The target was a bacterial glutaredoxin, a small protein that carries out thiol-disulfide exchange. The site took in its Cys-Pro-Tyr-Cys motif, the neighbouring loops and an adjacent basic patch, and the binder was an antibody Fv. Nobody measured binding: all the structures and outcomes here came from computational prediction.

Target sequence: MAEVIIYRTQYCPYCDMAKRLFREMEVPFEEIDITHDPEARAELIQRTGGKRTVPQIFINGTSVGGFTDVQALRRSGELDTMLATQ

Starting Fv: VH: EVQLVESGGGLVQPGGSLRLSCAASGFTLSDYTIHWVRQAPGKGLEWVAYIHAYVSHTYYADSVKGRFTISADTSKNTAYLQMNSLRAEDTAVYYCAREIKSDPGTYILDRALDYWGQGTLVTVSS VL: DIQMTQSPSSLSASVGDRVTITCRASQSISDDLAWYQQKPGKAPKLLIYSASSLQSGVPSRFSGSRSGTDFTLTISSLQPEDFATYYCQQSYTGKLTFGQGTKVEIK

Co-folded model of the target and the binder:
Amino acid sequence: MAEVIIYRTQYCPYCDMAKRLFREMEVPFEEIDITHDPEARAELIQRTGGKRTVPQIFINGTSVGGFTDVQALRRSGELDTMLATQ
Amino acid sequence: EVQLVESGGGLVQPGGSLRLSCAASGFTLSDYTIHWVRQAPGKGLEWVAYIHAYVSHTYYADSVKGRFTISADTSKNTAYLQMNSLRAEDTAVYYCAREIKSDPGTYILDRALDYWGQGTLVTVSS
Amino acid sequence: DIQMTQSPSSLSASVGDRVTITCRASQSISDDLAWYQQKPGKAPKLLIYSASSLQSGVPSRFSGSRSGTDFTLTISSLQPEDFATYYCQQSYTGKLTFGQGTKVEIK
Repeated sequence: MAEVIIYRTQYCPYCDMAKRLFREMEVPFEEIDITHDPEARAELIQRTGGKRTVPQIFINGTSVGGFTDVQALRRSGELDTMLATQ
Repeated sequence: EVQLVESGGGLVQPGGSLRLSCAASGFTLSDYTIHWVRQAPGKGLEWVAYIHAYVSHTYYADSVKGRFTISADTSKNTAYLQMNSLRAEDTAVYYCAREIKSDPGTYILDRALDYWGQGTLVTVSS
Repeated sequence: DIQMTQSPSSLSASVGDRVTITCRASQSISDDLAWYQQKPGKAPKLLIYSASSLQSGVPSRFSGSRSGTDFTLTISSLQPEDFATYYCQQSYTGKLTFGQGTKVEIK
């Protein structure tokens, strides 16, 4: 089962769209709410090489970007491949 | 070259309506959050509203909620501010501004405004 | 809502002076603070974002810093083109709030 992690804030429509995408695919995911968590926010920035945006989505530890990046991976078929790999 | 050009300001009576336009060039408007910020004569800056056209996400300052509507027409690369039930305290120069670059399909944690238009004056007076 | 208190409201300075403007947030806002310069009759111009990051094309004499909820804009050696009004702006919770402004005038 692939590990999917979504870094998000308390109010984030793109984050909700990403969650909906994975729910439609019946893929479980974990959310990390960074709204009031300076350590998680610093972790996000470090893991993405300096990005200060949400959502930031990780699949099996690999940074895949935000919602539109994941959507593009879904349209190309690459997302299914990543989710099937362990 | 990134540009934002406001238009549609003018003199209007209390209770009247105006529609402001913010024509964007040099970037795709739907990739960014667009803000309206106003400045009453001799006063400071007051945030009014923002829109992210791709996700149809809007948010309003309490002072304008229910009276103003922000919208966008992505085919014209233009944002709009429909202002209804105008009051004297709405008199201001209205700027549109672009939120600093974010990656596609994300929101930036720091909502700084990197490009501003020249502003359009709205005067609400009898 | 988060209040941003700027100080001073105005100051007089000479070319070459070191100028410091302070903005205090009413609660923690992390580094979600920007600084703008505005000249009369012109739109604001972004100087600093994320508390201390210099916007492209902005001279290096401008710098920003944070200590807790206190944010500082510093101009290391004031130039003739720096006489303007300066605003801070927070965006921590999604709403944008500006400070009341600091006018920098010729002494």

Numbering is sequential along each chain; antibody residues are marked VH or VL, and the rest are the target's. In the starting model, CDR-H3 made backbone hydrogen bonds to Arg52, Val54, Phe67 and Thr68. CDR-H2 lay against Tyr11, Tyr14 and Met17, while CDR-L1 faced Arg41 and Arg52. Each design was built on the best one so far, called the template, and compared with it.

## Design 1: VH 54, 106, 108 and 109

Aspartate in place of VH Tyr54, valine in place of both VH Thr106 and VH Ile108, and phenylalanine in place of VH Leu109 gave a predicted loss. VH Thr106 had rested on Thr53 and Val54, and VH Leu109 had nestled among Ile34, Arg41, Arg52 and Val54. The variant could not be placed reliably, and no single substitution could be blamed.

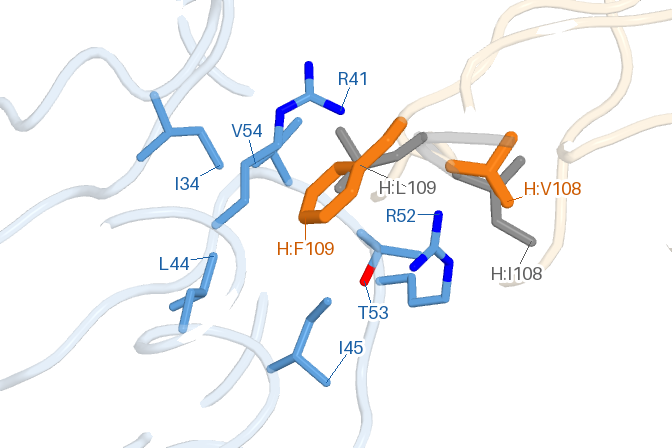
Phenylalanine in place of VH Leu109 and valine in place of VH Ile108, with old side chains gray, new ones orange and target residues, including Ile34, Arg52 and Val54, blue. Each close-up shows one of several predicted models, with close polar atoms joined by dashes; only those that persist from model to model count as bonds in the text.

## Design 2: VH 52

Valine in place of VH His52 made no appreciable difference. The histidine had leaned on Tyr14, whereas valine met Pro13, perhaps trading one modest contact for another. The template kept its histidine.

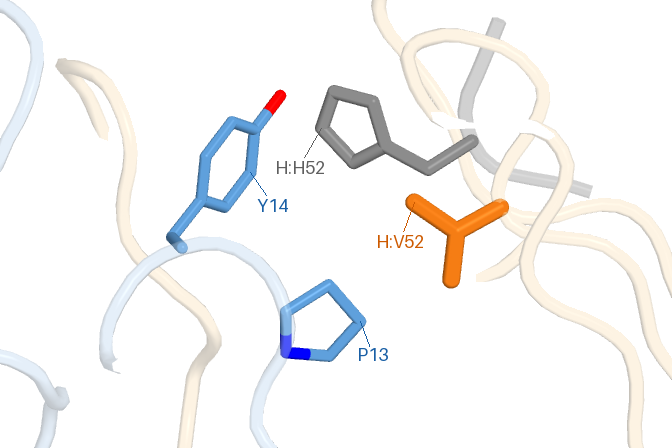
Valine in place of VH His52, beside target Pro13 and Tyr14.

## Design 3: VH 54

With phenylalanine in place of VH Tyr54, the design was about level with the template and was not retained. Tyrosine had made no consistent contact and phenylalanine only grazed Tyr14, so the hydroxyl seemed dispensable.

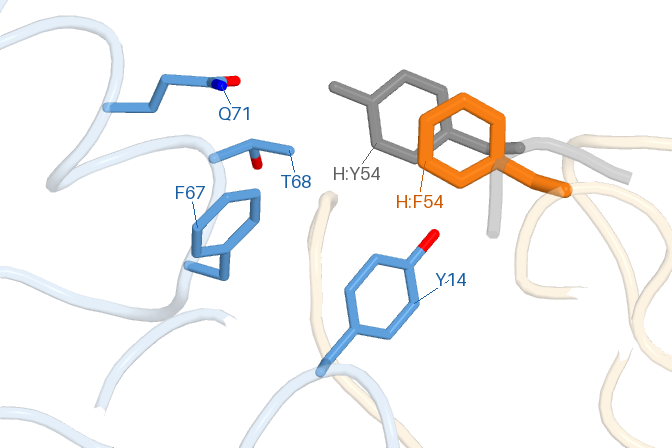
Phenylalanine in place of VH Tyr54, with target Tyr14, Phe67 and Thr68.

## Design 4: VH 105

Arginine in place of VH Gly105 was inferior by the score. The glycine had formed a main-chain hydrogen bond with the backbone of Phe67, and the variant's position was uncertain. So close an approach probably left little room for a long side chain.

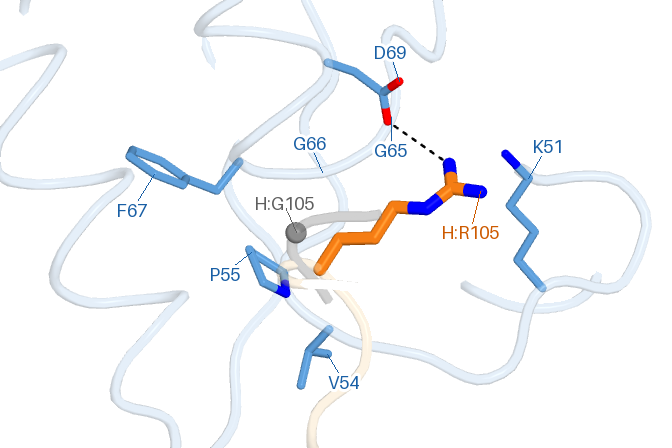
Arginine in place of VH Gly105, near target Pro55, Gly66 and Phe67.

## Design 5: VH 107 and VL 32, 50 and 92

This design combined lysine in place of VH Tyr107, glutamine in place of VL Asp32, glycine in place of VL Ser50 and methionine in place of VL Tyr92, for a predicted loss. In the template, VH Tyr107 had bonded to the Val54 backbone, VL Asp32 had formed salt bridges with Arg41 and Arg52, and VL Tyr92 had engaged Thr35 and His36. No dependable complex emerged. Removing an acid beside two arginines may have contributed, but it was not tested alone.

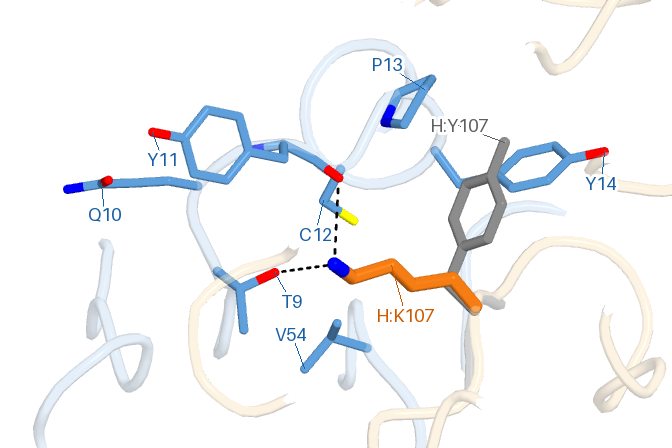
Lysine in place of VH Tyr107, with target Cys12, Pro13, Tyr14 and Val54.

## Design 6: VH 104 and VL 30, 32 and 92

Serine in place of VH Pro104, glutamate in place of both VL Ser30 and VL Asp32, and histidine in place of VL Tyr92 were together inferior by the score. The old residues had contacted Thr68, both arginines, Thr35 and His36. The new arrangement was too uncertain to show which change mattered.

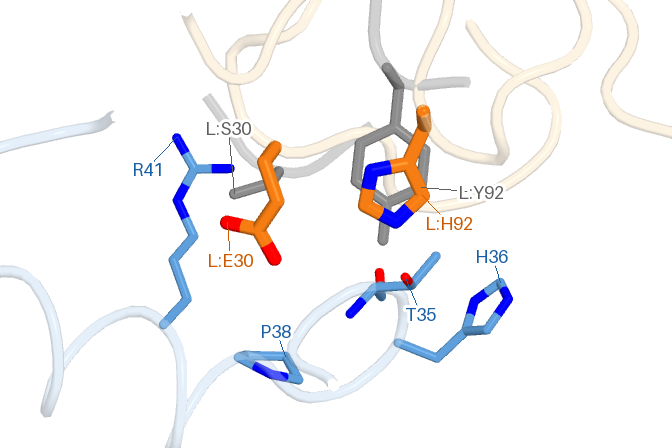
Histidine in place of VL Tyr92 and glutamate in place of VL Ser30, near target Thr35, His36 and Arg41.

## Design 7: VH 104

Leucine in place of VH Pro104 brought a predicted loss. The proline's backbone had hydrogen-bonded to Thr68, and the variant had no well-defined placement. Leucine offers the same carbonyl, so the ring's restraint on the loop may have been what counted.

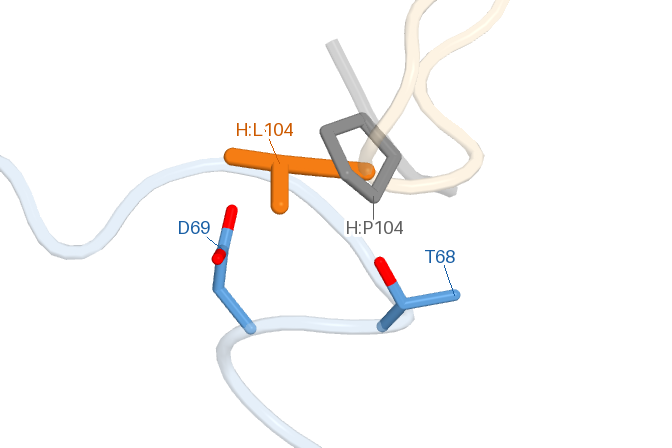
Leucine in place of VH Pro104, beside target Thr68 and Asp69.

## Design 8: VH 108

Asparagine in place of VH Ile108 produced a large predicted gain, and this design became the template. Both residues only brushed Arg52 and Thr53, so their direct contacts did not explain it. Elsewhere, VH Asp103 acquired a hydrogen bond to Thr53. A small polar residue may have suited the loop's conformation better than a β-branched hydrophobic one.

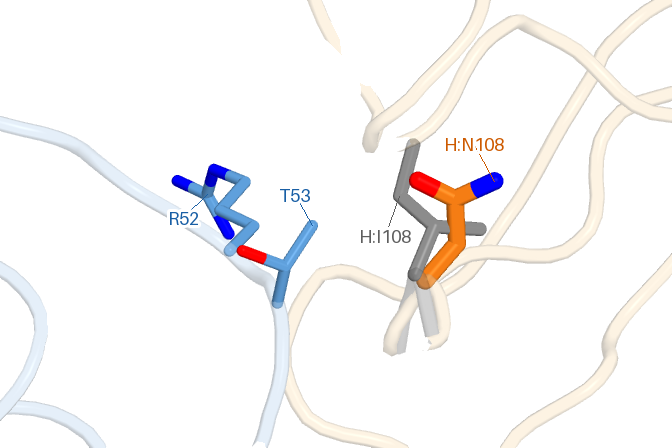
Asparagine in place of VH Ile108, beside target Arg52 and Thr53.

## Design 9: VH 52, 104, 105 and 107

Arginine in place of VH His52, valine in place of VH Pro104, leucine in place of VH Gly105 and histidine in place of VH Tyr107 gave a large predicted loss. The proline and glycine had supplied backbone bonds to Phe67 and Thr68, while the tyrosine had covered Cys12, Pro13 and Tyr14. The new contacts could not be trusted. Disturbing the Pro-Gly pair was a plausible cause, given the earlier single substitutions there.

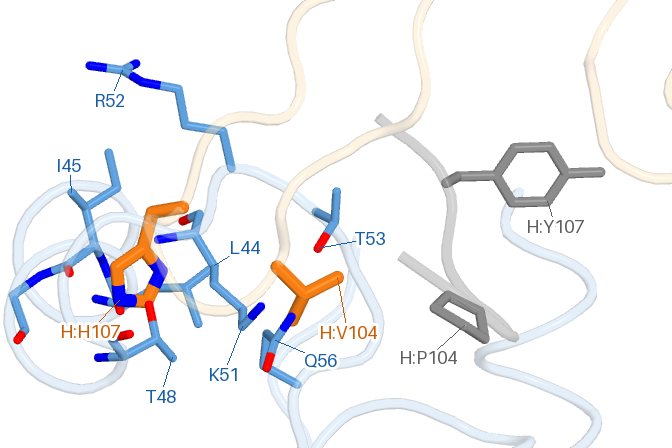
Histidine in place of VH Tyr107 and valine in place of VH Pro104, with the variant overlaid on the template's pose and target Lys51, Arg52 and Thr53 among the residues drawn.

## Design 10: VL 92

Phenylalanine in place of VL Tyr92 was essentially neutral, and the template stood. The hydrogen bond to the Thr35 backbone disappeared, but phenylalanine lay against His36, Pro38 and Arg41 and bonded to Arg41 through its main chain. That may have offset contacts lost elsewhere, including the bond from VH Asp103 to Thr53.

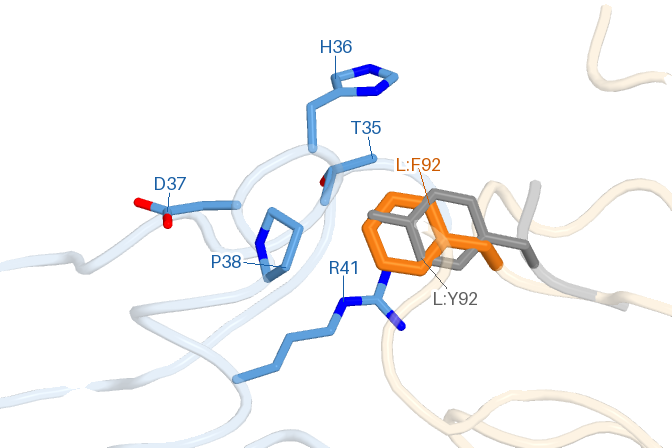
Phenylalanine in place of VL Tyr92, with target Thr35, His36, Pro38 and Arg41.

## Design 11: VH 105 and 106, VL 30 and 32

With leucine in place of VH Gly105, alanine in place of VH Thr106, glutamate in place of VL Ser30 and tryptophan in place of VL Asp32, the design was far inferior by the score. The VH pair had contacted Thr53, Val54, Pro55, Phe67 and Thr68, and the VL pair Arg41. No reliable binding geometry was found. Crowding at the glycine and removal of a salt bridge could both have contributed.

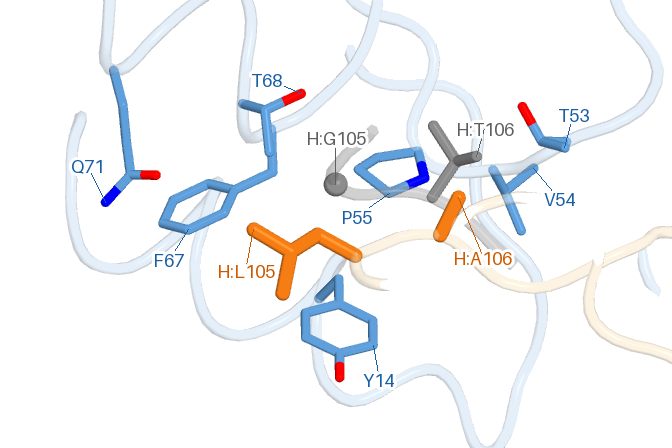
Alanine in place of VH Thr106 and leucine in place of VH Gly105, near target Thr53, Val54, Pro55 and Phe67.

## Design 12: VH 106

Serine in place of VH Thr106 led to a predicted loss. Threonine had touched Thr53, Val54 and Pro55, whereas serine reached only Thr53, and VH Asp103 lost its bond to Thr53. Since both side chains carry a hydroxyl, the methyl group's packing was the likely difference.

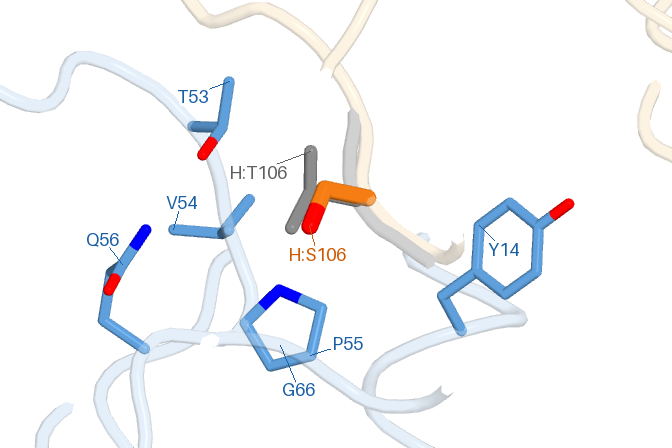
Serine in place of VH Thr106, beside target Thr53, Val54 and Pro55.

## Design 13: VH 50, 52 and 107, VL 32

Glutamine in place of VH Tyr50, isoleucine in place of VH His52, histidine in place of VH Tyr107 and glutamate in place of VL Asp32 were together superior by the score. All four entered the template.

VH His107 kept the tyrosine's packing on Cys12, Pro13 and Tyr14 and its main-chain bond to Val54, and added a hydrogen bond to the Tyr14 backbone. VH Ile52 settled on Pro13, where histidine had merely skimmed Tyr14. VL Glu32 preserved the Arg41 salt bridge, and neither residue at VH 50 made a consistent contact. Elsewhere, VH Tyr59 reached Tyr11 and the VL Tyr92 backbone bonded to Arg41, while some packing on Arg41 and the bond from VH Asp103 to Thr53 were lost. The imidazole's extra hydrogen bond was an attractive explanation, but the credit belonged to the set.

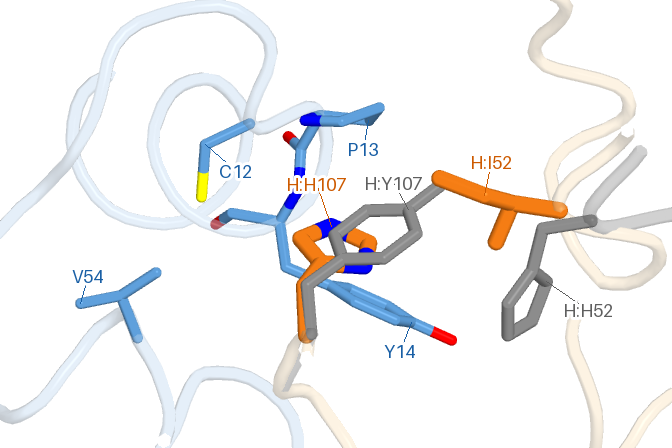
Histidine in place of VH Tyr107 and isoleucine in place of VH His52, with target Cys12, Pro13, Tyr14 and Val54.

## Design 14: VH 109

Isoleucine in place of VH Leu109 was inferior by the score. It retained leucine's contacts with Ile34, Arg52 and Val54, including the backbone bond to Arg52, and also touched Thr53. The contacts offered no clear reason, though branching nearer the main chain may have fitted less comfortably.

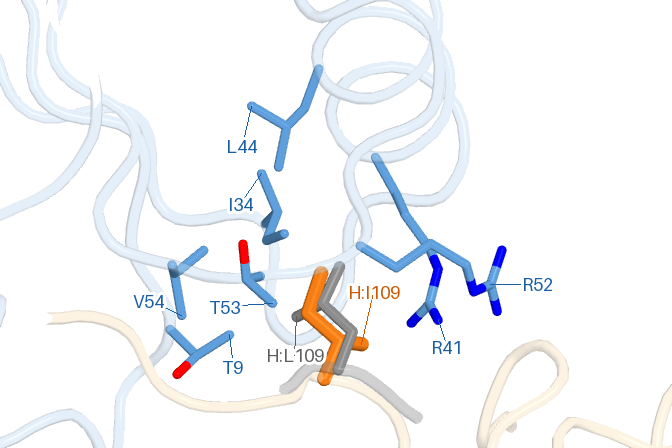
Isoleucine in place of VH Leu109, among target Ile34, Arg52, Thr53 and Val54.

## Design 15: VH 109

Alanine in place of VH Leu109 gave a predicted loss. Leucine's packing and backbone bond gave way to glancing contact with Arg41 and Arg52. VL Asp31 also lost its salt bridge to Arg52 and VL Tyr92 its bond to Arg41, although VH Gln50 gained one to Tyr11. A methyl group was probably too small to fill the space by Ile34 and Val54.

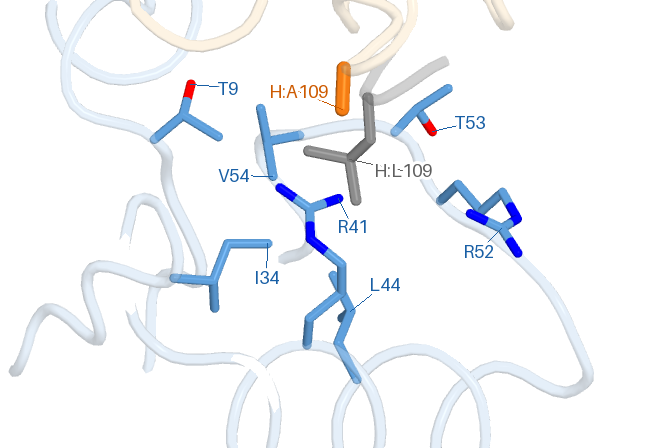
Alanine in place of VH Leu109, among target Ile34, Arg41, Arg52 and Val54.

## Design 16: VL 30

Aspartate in place of VL Ser30 yielded a predicted gain and was carried forward. Serine had scarcely reached Arg41, whereas aspartate lay against it and formed a salt bridge. VL Asp31 now paired with Arg41 too, and VL Tyr92 exchanged its Arg41 contacts for a bond to the His36 backbone. The acidic run in CDR-L1 apparently complemented the basic patch.

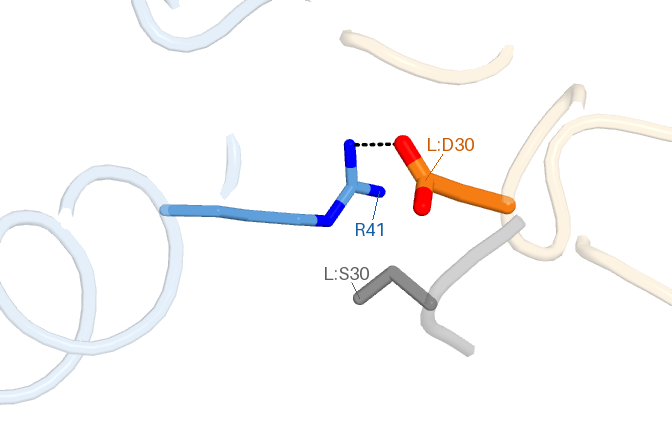
Aspartate in place of VL Ser30, beside target Arg41.

## Design 17: VH 54

Leucine in place of VH Tyr54 left the prediction much the same and was not adopted. Tyrosine had lightly touched Tyr14 and Thr68, and leucine just reached Tyr14, consistent with a position on the rim of the interface.

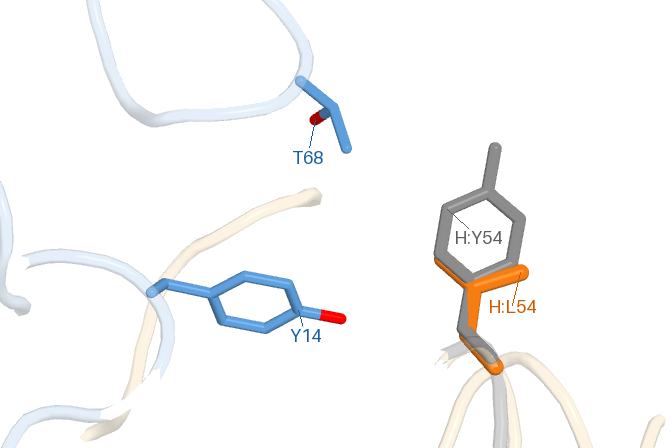
Leucine in place of VH Tyr54, with target Tyr14 and Thr68.

## Design 18: VH 106, 108 and 111, VL 31

Tryptophan in place of VH Thr106, tyrosine in place of VH Asn108, methionine in place of VH Arg111 and glutamate in place of VL Asp31 resulted in a large predicted loss. The threonine had sat on Thr53 and Val54, the asparagine near Arg52 and Thr53, and the arginine on Tyr11, while the aspartate had bridged Arg41 and Arg52. The variant could not be positioned with confidence. Two bulky rings may have distorted CDR-H3, though the four effects were inseparable.

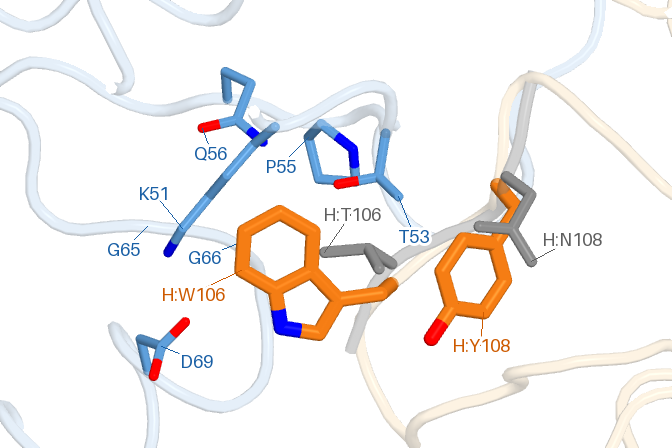
Tryptophan in place of VH Thr106 and tyrosine in place of VH Asn108, near target Lys51, Thr53 and Pro55.

## The resulting Fv and the target's preferences

Design 16 was the best overall, far superior to the start by the score. It carried VH Gln50, VH Ile52, VH His107, VH Asn108, VL Asp30 and VL Glu32.

Final Fv: VH: EVQLVESGGGLVQPGGSLRLSCAASGFTLSDYTIHWVRQAPGKGLEWVAQIIAYVSHTYYADSVKGRFTISADTSKNTAYLQMNSLRAEDTAVYYCAREIKSDPGTHNLDRALDYWGQGTLVTVSS VL: DIQMTQSPSSLSASVGDRVTITCRASQSIDDELAWYQQKPGKAPKLLIYSASSLQSGVPSRFSGSRSGTDFTLTISSLQPEDFATYYCQQSYTGKLTFGQGTKVEIK

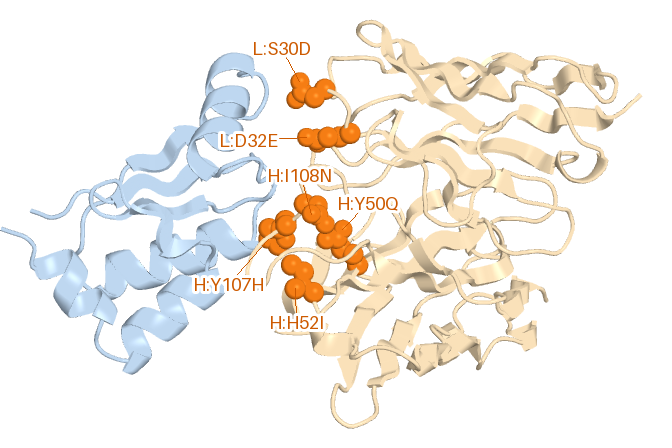
The whole final complex, with the target pale blue, the Fv pale orange and side chains that differ from the start as orange spheres.

The predictions favored a CDR-H3 whose backbone bonded to Arg52, Val54, Phe67 and Thr68, with closely fitting side chains. Single substitutions supported proline at VH 104, glycine at VH 105, threonine at VH 106, asparagine at VH 108 and leucine at VH 109. A ring at VH 107 covered Cys12, Pro13 and Tyr14; histidine there and isoleucine at VH 52 were favored only as part of a set. Opposite Arg41 and Arg52, the models favored acidic residues at VL 30 to 32, with the clearest evidence for aspartate at VL 30.

VH 54 tolerated phenylalanine or leucine, and VL 92 tolerated phenylalanine. The changes to avoid, on these predictions, were added bulk at the Pro-Gly pair, trimming VH Thr106, and shrinking or rebranching VH Leu109. Every design that changed several CDR-H3 residues at once gave a predicted loss.